Design review of a minibinder against ResA

The active site of a thioredoxin-like protein poses an awkward chemical problem. Its cysteine pair lies in a shallow surface, where exposed backbone groups sit among nonpolar side chains, and a binder has to cover that surface without stranding polar atoms that were previously paired with water. The target here was the thiol-disulfide oxidoreductase ResA from Planctomycetes bacterium Poly30, and the binder was an 80-residue helical protein. All complexes were modeled, and every binding outcome is a prediction drawn from those models rather than a measurement.

Target sequence: MLPAAGRTVLVDTRGKSHDINATLASGKQVAFVFWQPWCTSCKAEAPVASQAATRFSSELEVIGVVSGPEGSVDEDAMKEALFSWGMTYPSIRDTSMELTNGLGIEGAPTIVIVNPDGSIAYNAHVAPEEWGHRTTQ

Starting binder sequence: PSFSEEDRERLEELADELYEVFGVKLPLNPEAALSVYLFILRSVERNIEFIKDPDARRQARKIIRELIKMVEAAEAAEAQ

Co-folded model of the target and the binder:
């Protein structure tokens, strides 16, 4: 289940607010994509997550997460990655580690997909084979 | 439980090396941030395979193994 730290308004690196509860209440999944600016495998996953964010925008919201307190992330490197990796989705800084720890994330890359009811649909270190496919059958 | 002076000095050496090789920053106070250290170190561990130079890759594995061992030992000591 999505922890309290993820059931809130998250502010991205550009200052825009993302109300996760409202997104889930609208019936969309939320994909948290955990990454770091020095992480080569995270860079390789970014185009896949970006295509998913664009292709499945009616049923999925993708949010990048850069974990770590102040001083643990090279801010210039992060800004360069945000500019150059082609990520079409916003990213938040989890400086408190509350979201990261609440989801039990042990390292980047990790992709967690949350269902509208708050249950975890996916949790792995690579992109899923299928994105945004959420139907109650 | 805190790191001994020797272990703290070794930790700082390895942290500097990690930064120079990977651009990875570790927090200023390793005892206060053990879970953050493990998160960062586990993340680096998952990315070692992307290092093309085999000597650099071997050095990275050595650095990461030693750092993880030190932090896990400190974490176990705090749990007592």

In the starting model, the binder's second helix supplied most of the interface. Its V36 and F39 lay against the target's M97, with F39 also reaching S67, T100, E106 and G107. Binder S43 hydrogen-bonded to the backbone of target A108, while binder N47 and F50 met the segment holding the target's cysteines, C39 and C42. From a binder loop, V24 touched target W38 and P27 touched target S72. A script chose the replacements, all in the binder, and each mutant was made from and compared with the best design so far.

Mutant 1. Predicted affinity for the target after L28N was about unchanged. Neither the leucine nor the asparagine at this binder loop position kept a steady contact with the target, which may be why a swap from nonpolar to polar mattered so little. Elsewhere, binder R46 picked up a contact with target P109, to no evident benefit. The starting design remained the best design so far.

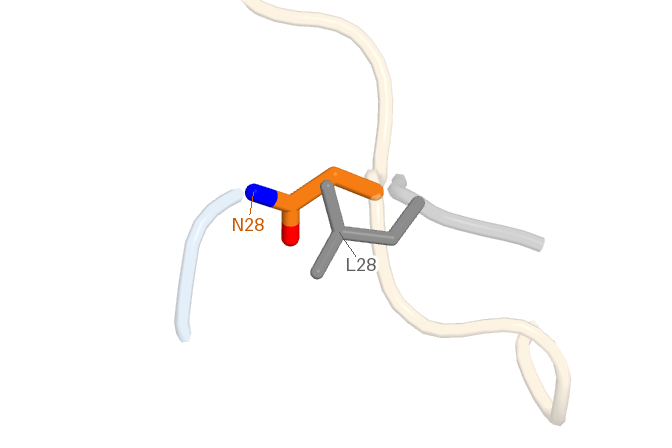
L28N, with the old side chain in gray and the new one in orange; target residues are blue in the close-ups, but none is near enough to be drawn here. Each close-up shows one of several predicted models, with close polar atoms joined by dashes; only those that persist from model to model count as bonds in the text.

Mutant 2. R46G appeared unfavorable to binding in the model. The arginine, on the second helix, had rested against target H125 and hydrogen-bonded to it. Glycine made no steady contact, and binder S43 also lost its packing against target A108. Removing the side chain probably left this part of the target uncovered, and glycine may have loosened the helix too. The replacement was dropped.

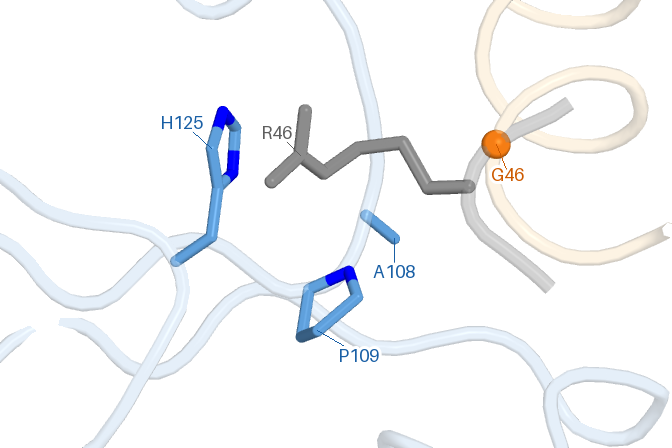
R46G beside target residues A108, P109 and H125.

Mutant 3. For E17R, the computed binding verdict was favorable. This position on the first helix had no steady target contact as either glutamate or arginine, so contacts did not explain the gain. Reversing the charge could have altered the binder's internal salt bridges or its long-range attraction to the target, but both ideas were conjecture. E17R was carried forward in the new best design so far.

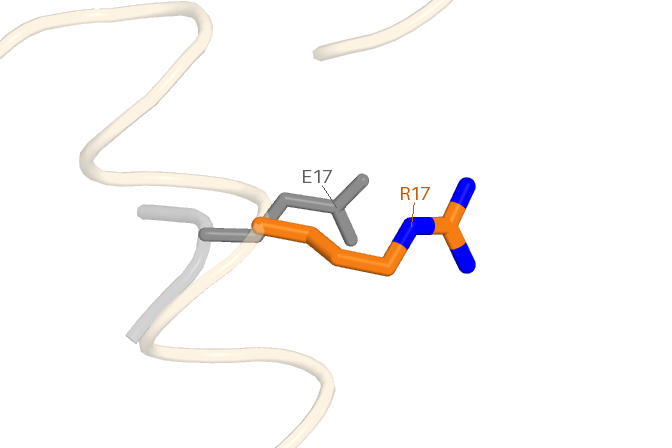
E17R, with the old binder laid onto the new pose and no target residue near enough to be drawn.

Mutant 4. With N47Q, predicted target binding was greatly diminished, and the model could not place the binder with confidence. The asparagine, on the second helix, had packed against target W38 and C39 and formed hydrogen bonds to the backbone of T40 and S41 and to the S41 side chain. Those residues begin a target helix, where backbone NH groups lack their usual partners. Glutamine offers the same amide on a longer arm, and it probably fitted these fixed partners less well. N47 was retained.

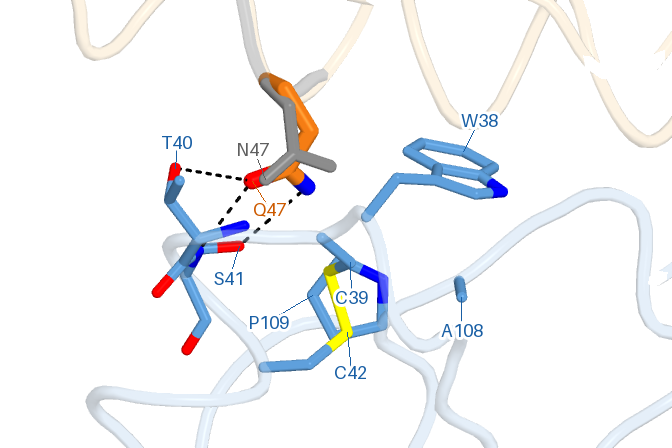
N47Q beside target residues W38, C39, T40, S41 and C42.

Mutant 5. Binding to the target after N47G was predicted to be reduced. Glycine kept none of the asparagine's contacts with the cysteine segment, and binder R42 lost its contact with target E106. The penalty was smaller than for glutamine, which suggested that an empty space was easier to accommodate here than an overlong side chain. The asparagine again stayed.

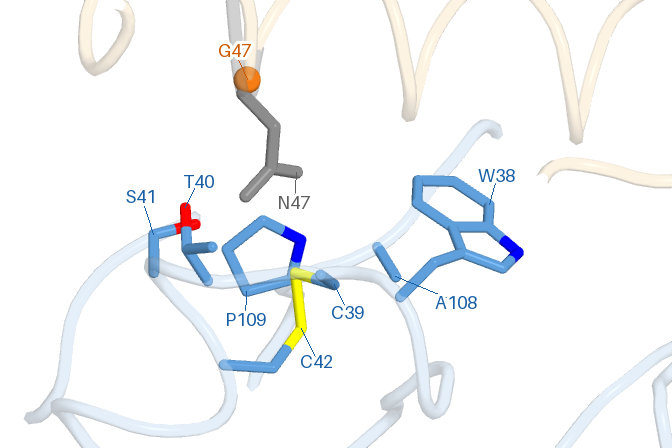
N47G next to the target segment from W38 to C42, with A108 and P109.

Mutant 6. Modeling R46D suggested much poorer binding to the target, and no reliable pose emerged. The arginine's contacts with target H125 thus had no counterpart that could be inspected. Aspartate is short and costly to strip of water, and it would have put a negative charge near target P109 and the acidic E106. That mismatch was a plausible cause, and the replacement was discarded.

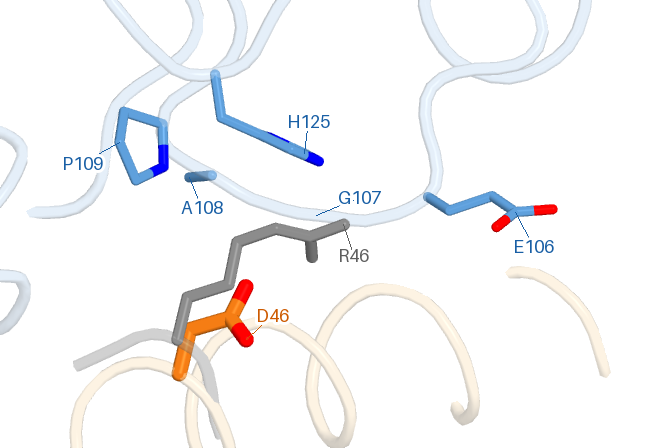
R46D near target residues E106, G107, A108, P109 and H125.

Mutant 7. Computed affinity after A32P stayed about the same. The alanine, in the binder loop leading into the second helix, had no steady target contact, and proline only grazed target P69. Binder R42 lost its contact with target E106, so that contact seemed dispensable in this mutant. Proline often sits comfortably near the start of a helix, which may explain why it was tolerated. It was not carried forward.

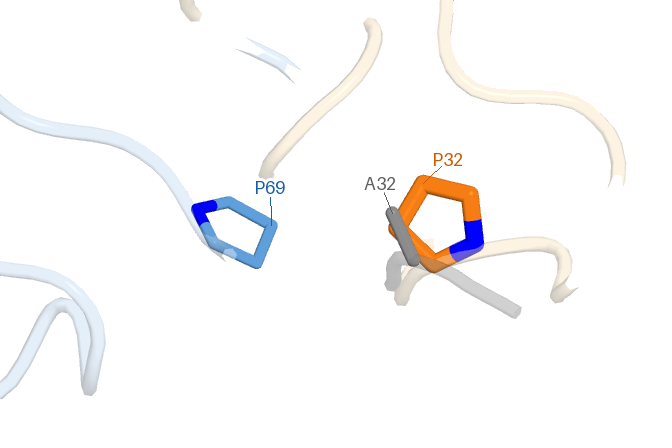
A32P beside target P69.

Mutant 8. P27Q, placed in the best design so far, seemed strongly unfavorable to predicted binding. The proline had rested against target S72, whereas the glutamine mutant had no trustworthy pose. Proline restricts the backbone as well as offering a compact nonpolar surface, so a flexible polar residue may have cost the binder loop both its shape and its fit. P27 was kept.

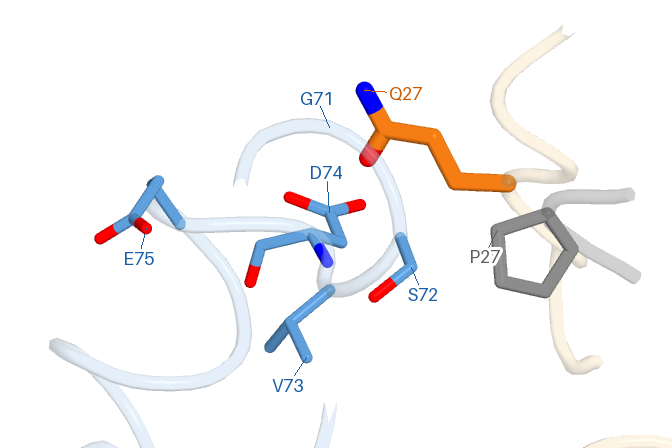
P27Q alongside the target stretch from G71 to E75.

Mutant 9. The modeled verdict on S35Y was unfavorable to binding. The serine, on the second helix, had only brushed target N101. Tyrosine packed against both N101 and M97, but binder V36 lost its own contact with M97. The large ring apparently took over a surface that its neighbor had already covered, and the new contacts did not pay for the disturbance. The serine stayed.

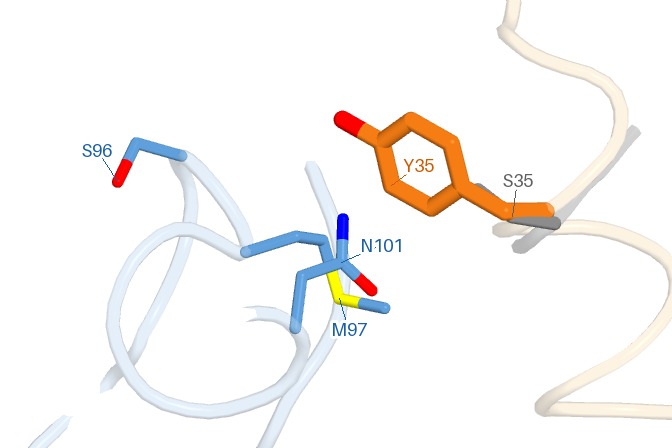
S35Y near target residues S96, M97 and N101.

Mutant 10. In the A15L mutant, predicted target binding was enhanced. Neither residue at this position on the first helix made a steady target contact, so the interface offered no direct explanation. Leucine suits helices and has more nonpolar surface than alanine, and it may have firmed up the binder's own packing. A15L joined E17R in the best design so far.

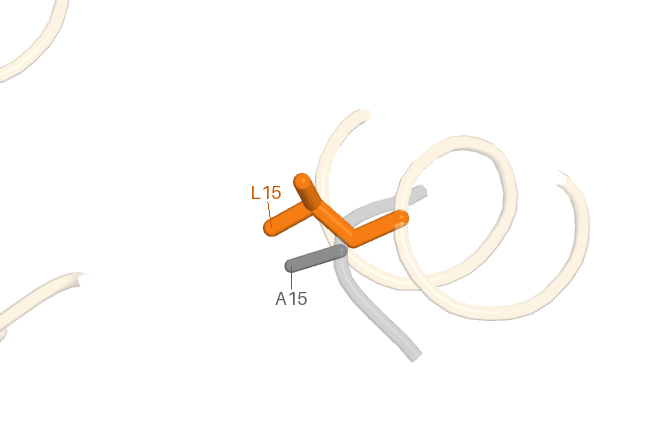
A15L, with no target residue near enough to be drawn.

Mutant 11. Binding after I40D was predicted to be sharply reduced, with no dependable placement of the binder. The isoleucine, on the second helix, had touched target W38 and S72 only lightly. Its importance may have come from keeping the space between that helix and the target nonpolar, or from supporting the binder's fold. A partly buried carboxylate would serve neither role well. I40 was retained.

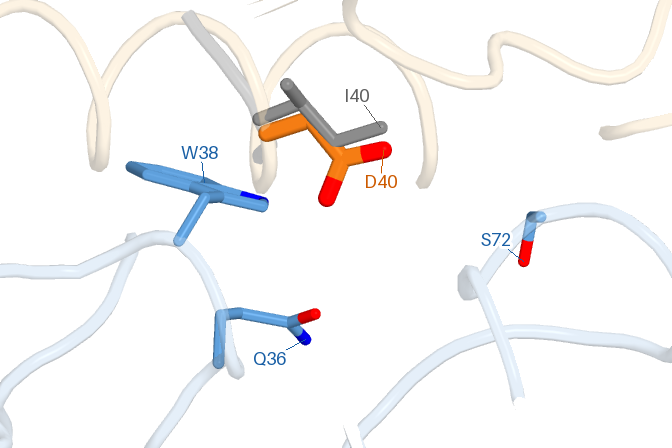
I40D near target residues Q36, W38 and S72.

Mutant 12. The calculation for P27F pointed to much poorer binding, and the pose was uncertain. In the best design so far, this loop proline packed against target W38 as well as S72. Phenylalanine is nonpolar, yet it fared badly just as glutamine had. The position therefore seemed to need proline's small size or backbone constraint, and the proline stayed.

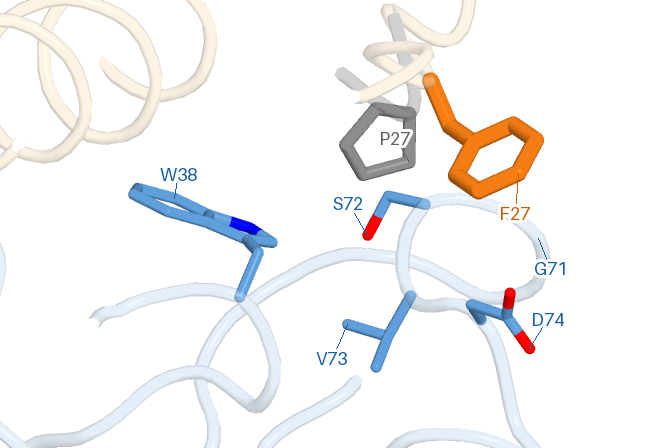
P27F beside target residues W38, G71, S72, V73 and D74.

Mutant 13. Predicted affinity for the target after R46L improved. By this stage the arginine only packed against target H125, without its earlier hydrogen bond. Leucine kept that contact and also covered target G107, A108 and P109. Taken with the glycine and aspartate results, this suggested that the patch favored nonpolar bulk, which arginine's aliphatic stem had supplied only in part. R46L was carried forward with A15L and E17R.

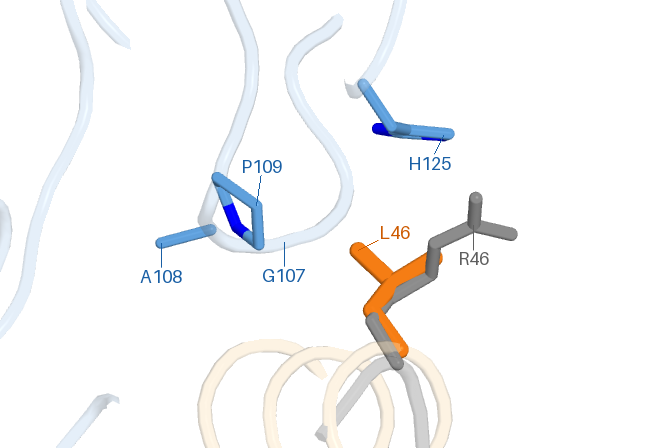
R46L beside target residues G107, A108, P109 and H125.

Mutant 14. N47Q, now placed in the design carrying L46, appeared strongly unfavorable to binding in the model. This time the pose could be read. Like asparagine, glutamine packed against target C39 and hydrogen-bonded to the backbone and side chain of S41, but it lost the bond to the T40 backbone. Binder F22 also came away from target W38, and binder L46 from target A108. The extra methylene apparently disturbed both the local hydrogen bonding and the wider fit, so N47 remained.

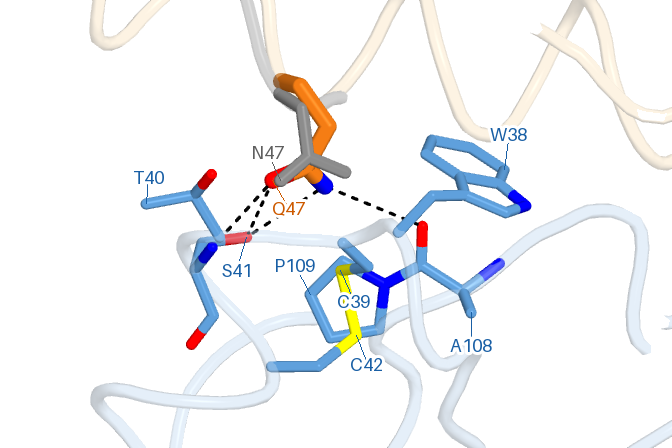
N47Q near the target segment from W38 to C42, with A108 and P109.

Mutant 15. For A32V, the predicted binding verdict was strongly unfavorable. The loop alanine now had a faint contact with target S72, and valine exchanged it for an equally faint one with P69. This small shift did not explain so large a loss. Since proline had been tolerated in an earlier design, valine's branching next to the backbone was a more plausible cause than size alone. A32 was kept.

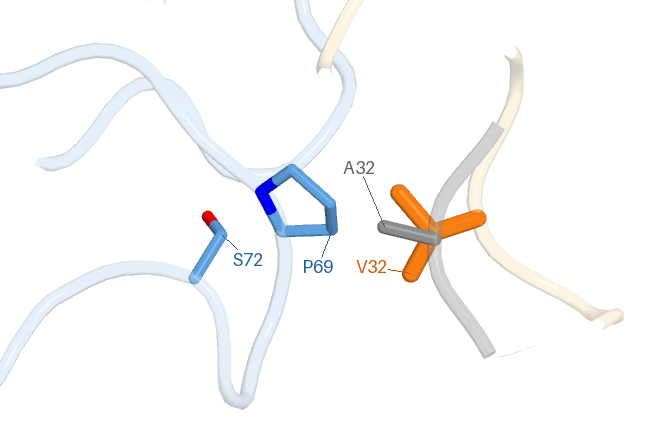
A32V near target residues P69 and S72.

Mutant 16. With I64V, computed target binding was greatly diminished. This position on the third helix had no steady target contact before or after, so contacts gave no reason for the result. Losing a methyl group might have weakened the internal packing that held the binding helix in position. The replacement was dropped.

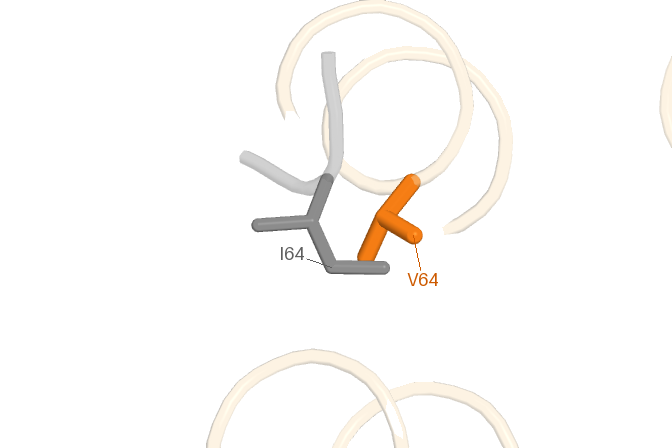
I64V, with no target residue near enough to be drawn.

Mutant 17. Binding to the target after L26W was predicted to be much reduced. Leucine and tryptophan both packed against target W38 from the binder loop. With tryptophan, binder N47 gained a contact with W38 and binder P27 reached target V73, but binder F22 and P27 both lost W38. The larger ring seemed to crowd out neighbors that had enclosed the target's tryptophan together. L26 was retained.

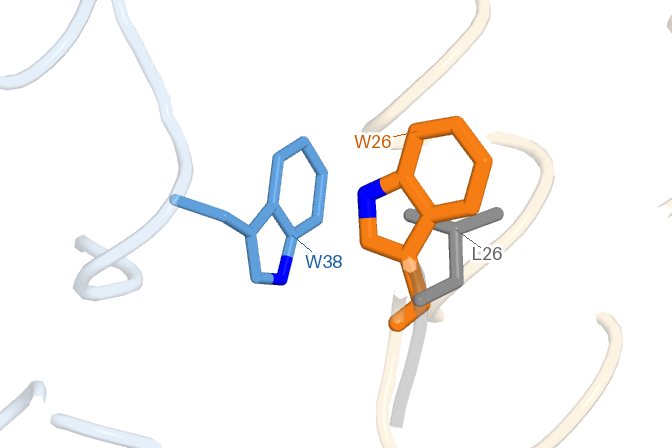
L26W beside target W38.

The best design overall was mutant 13, which carried A15L, E17R and R46L. Its predicted binding was far better than that of the starting design, and its interface was modeled with confidence. Of the three replacements, only R46L touched the target.

Final binder sequence: PSFSEEDRERLEELLDRLYEVFGVKLPLNPEAALSVYLFILRSVELNIEFIKDPDARRQARKIIRELIKMVEAAEAAEAQ

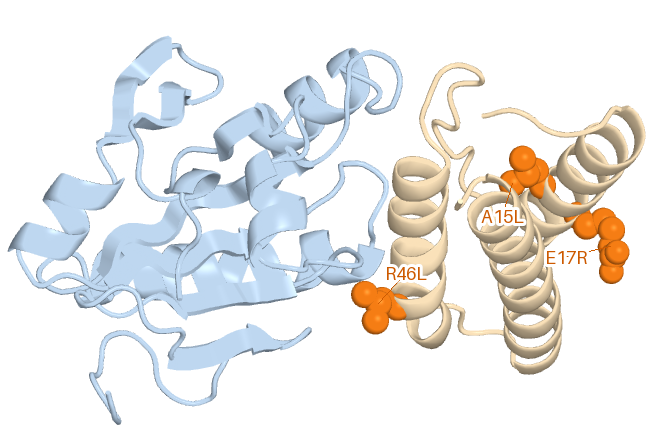
The final complex, with the target in pale blue, the binder in pale orange and the side chains that differ from the start as orange spheres.

At the target's cysteine segment, the predictions favored a short amide at binder position 47, where asparagine hydrogen-bonded to T40 and S41 and both glutamine and glycine did worse. On the adjacent target patch of G107, A108, P109 and H125, they favored a medium-sized nonpolar residue at position 46, with leucine ahead of arginine, and glycine and especially aspartate behind it. Around target W38, the favored arrangement was a nonpolar cluster of binder F22, V24, L26, P27 and V44, with the nonpolar I40 close by.

The final model also relied on binder F39 across target Q36, S67, M97, T100, E106 and G107, on S43 bonded to the A108 backbone, and on F50 over T40, S41 and A44. Binder N29 and V36 met the target loop from P69 to G71. These positions were never varied, so their preferences remained untested.

The predictions argued against negative charge at binder positions 40 and 46, large aromatic rings at 26 and 35, valine at 32, and the loss of proline at 27. Away from the target, they favored L15, R17 and I64, so replacements outside the interface deserved as much care as those within it.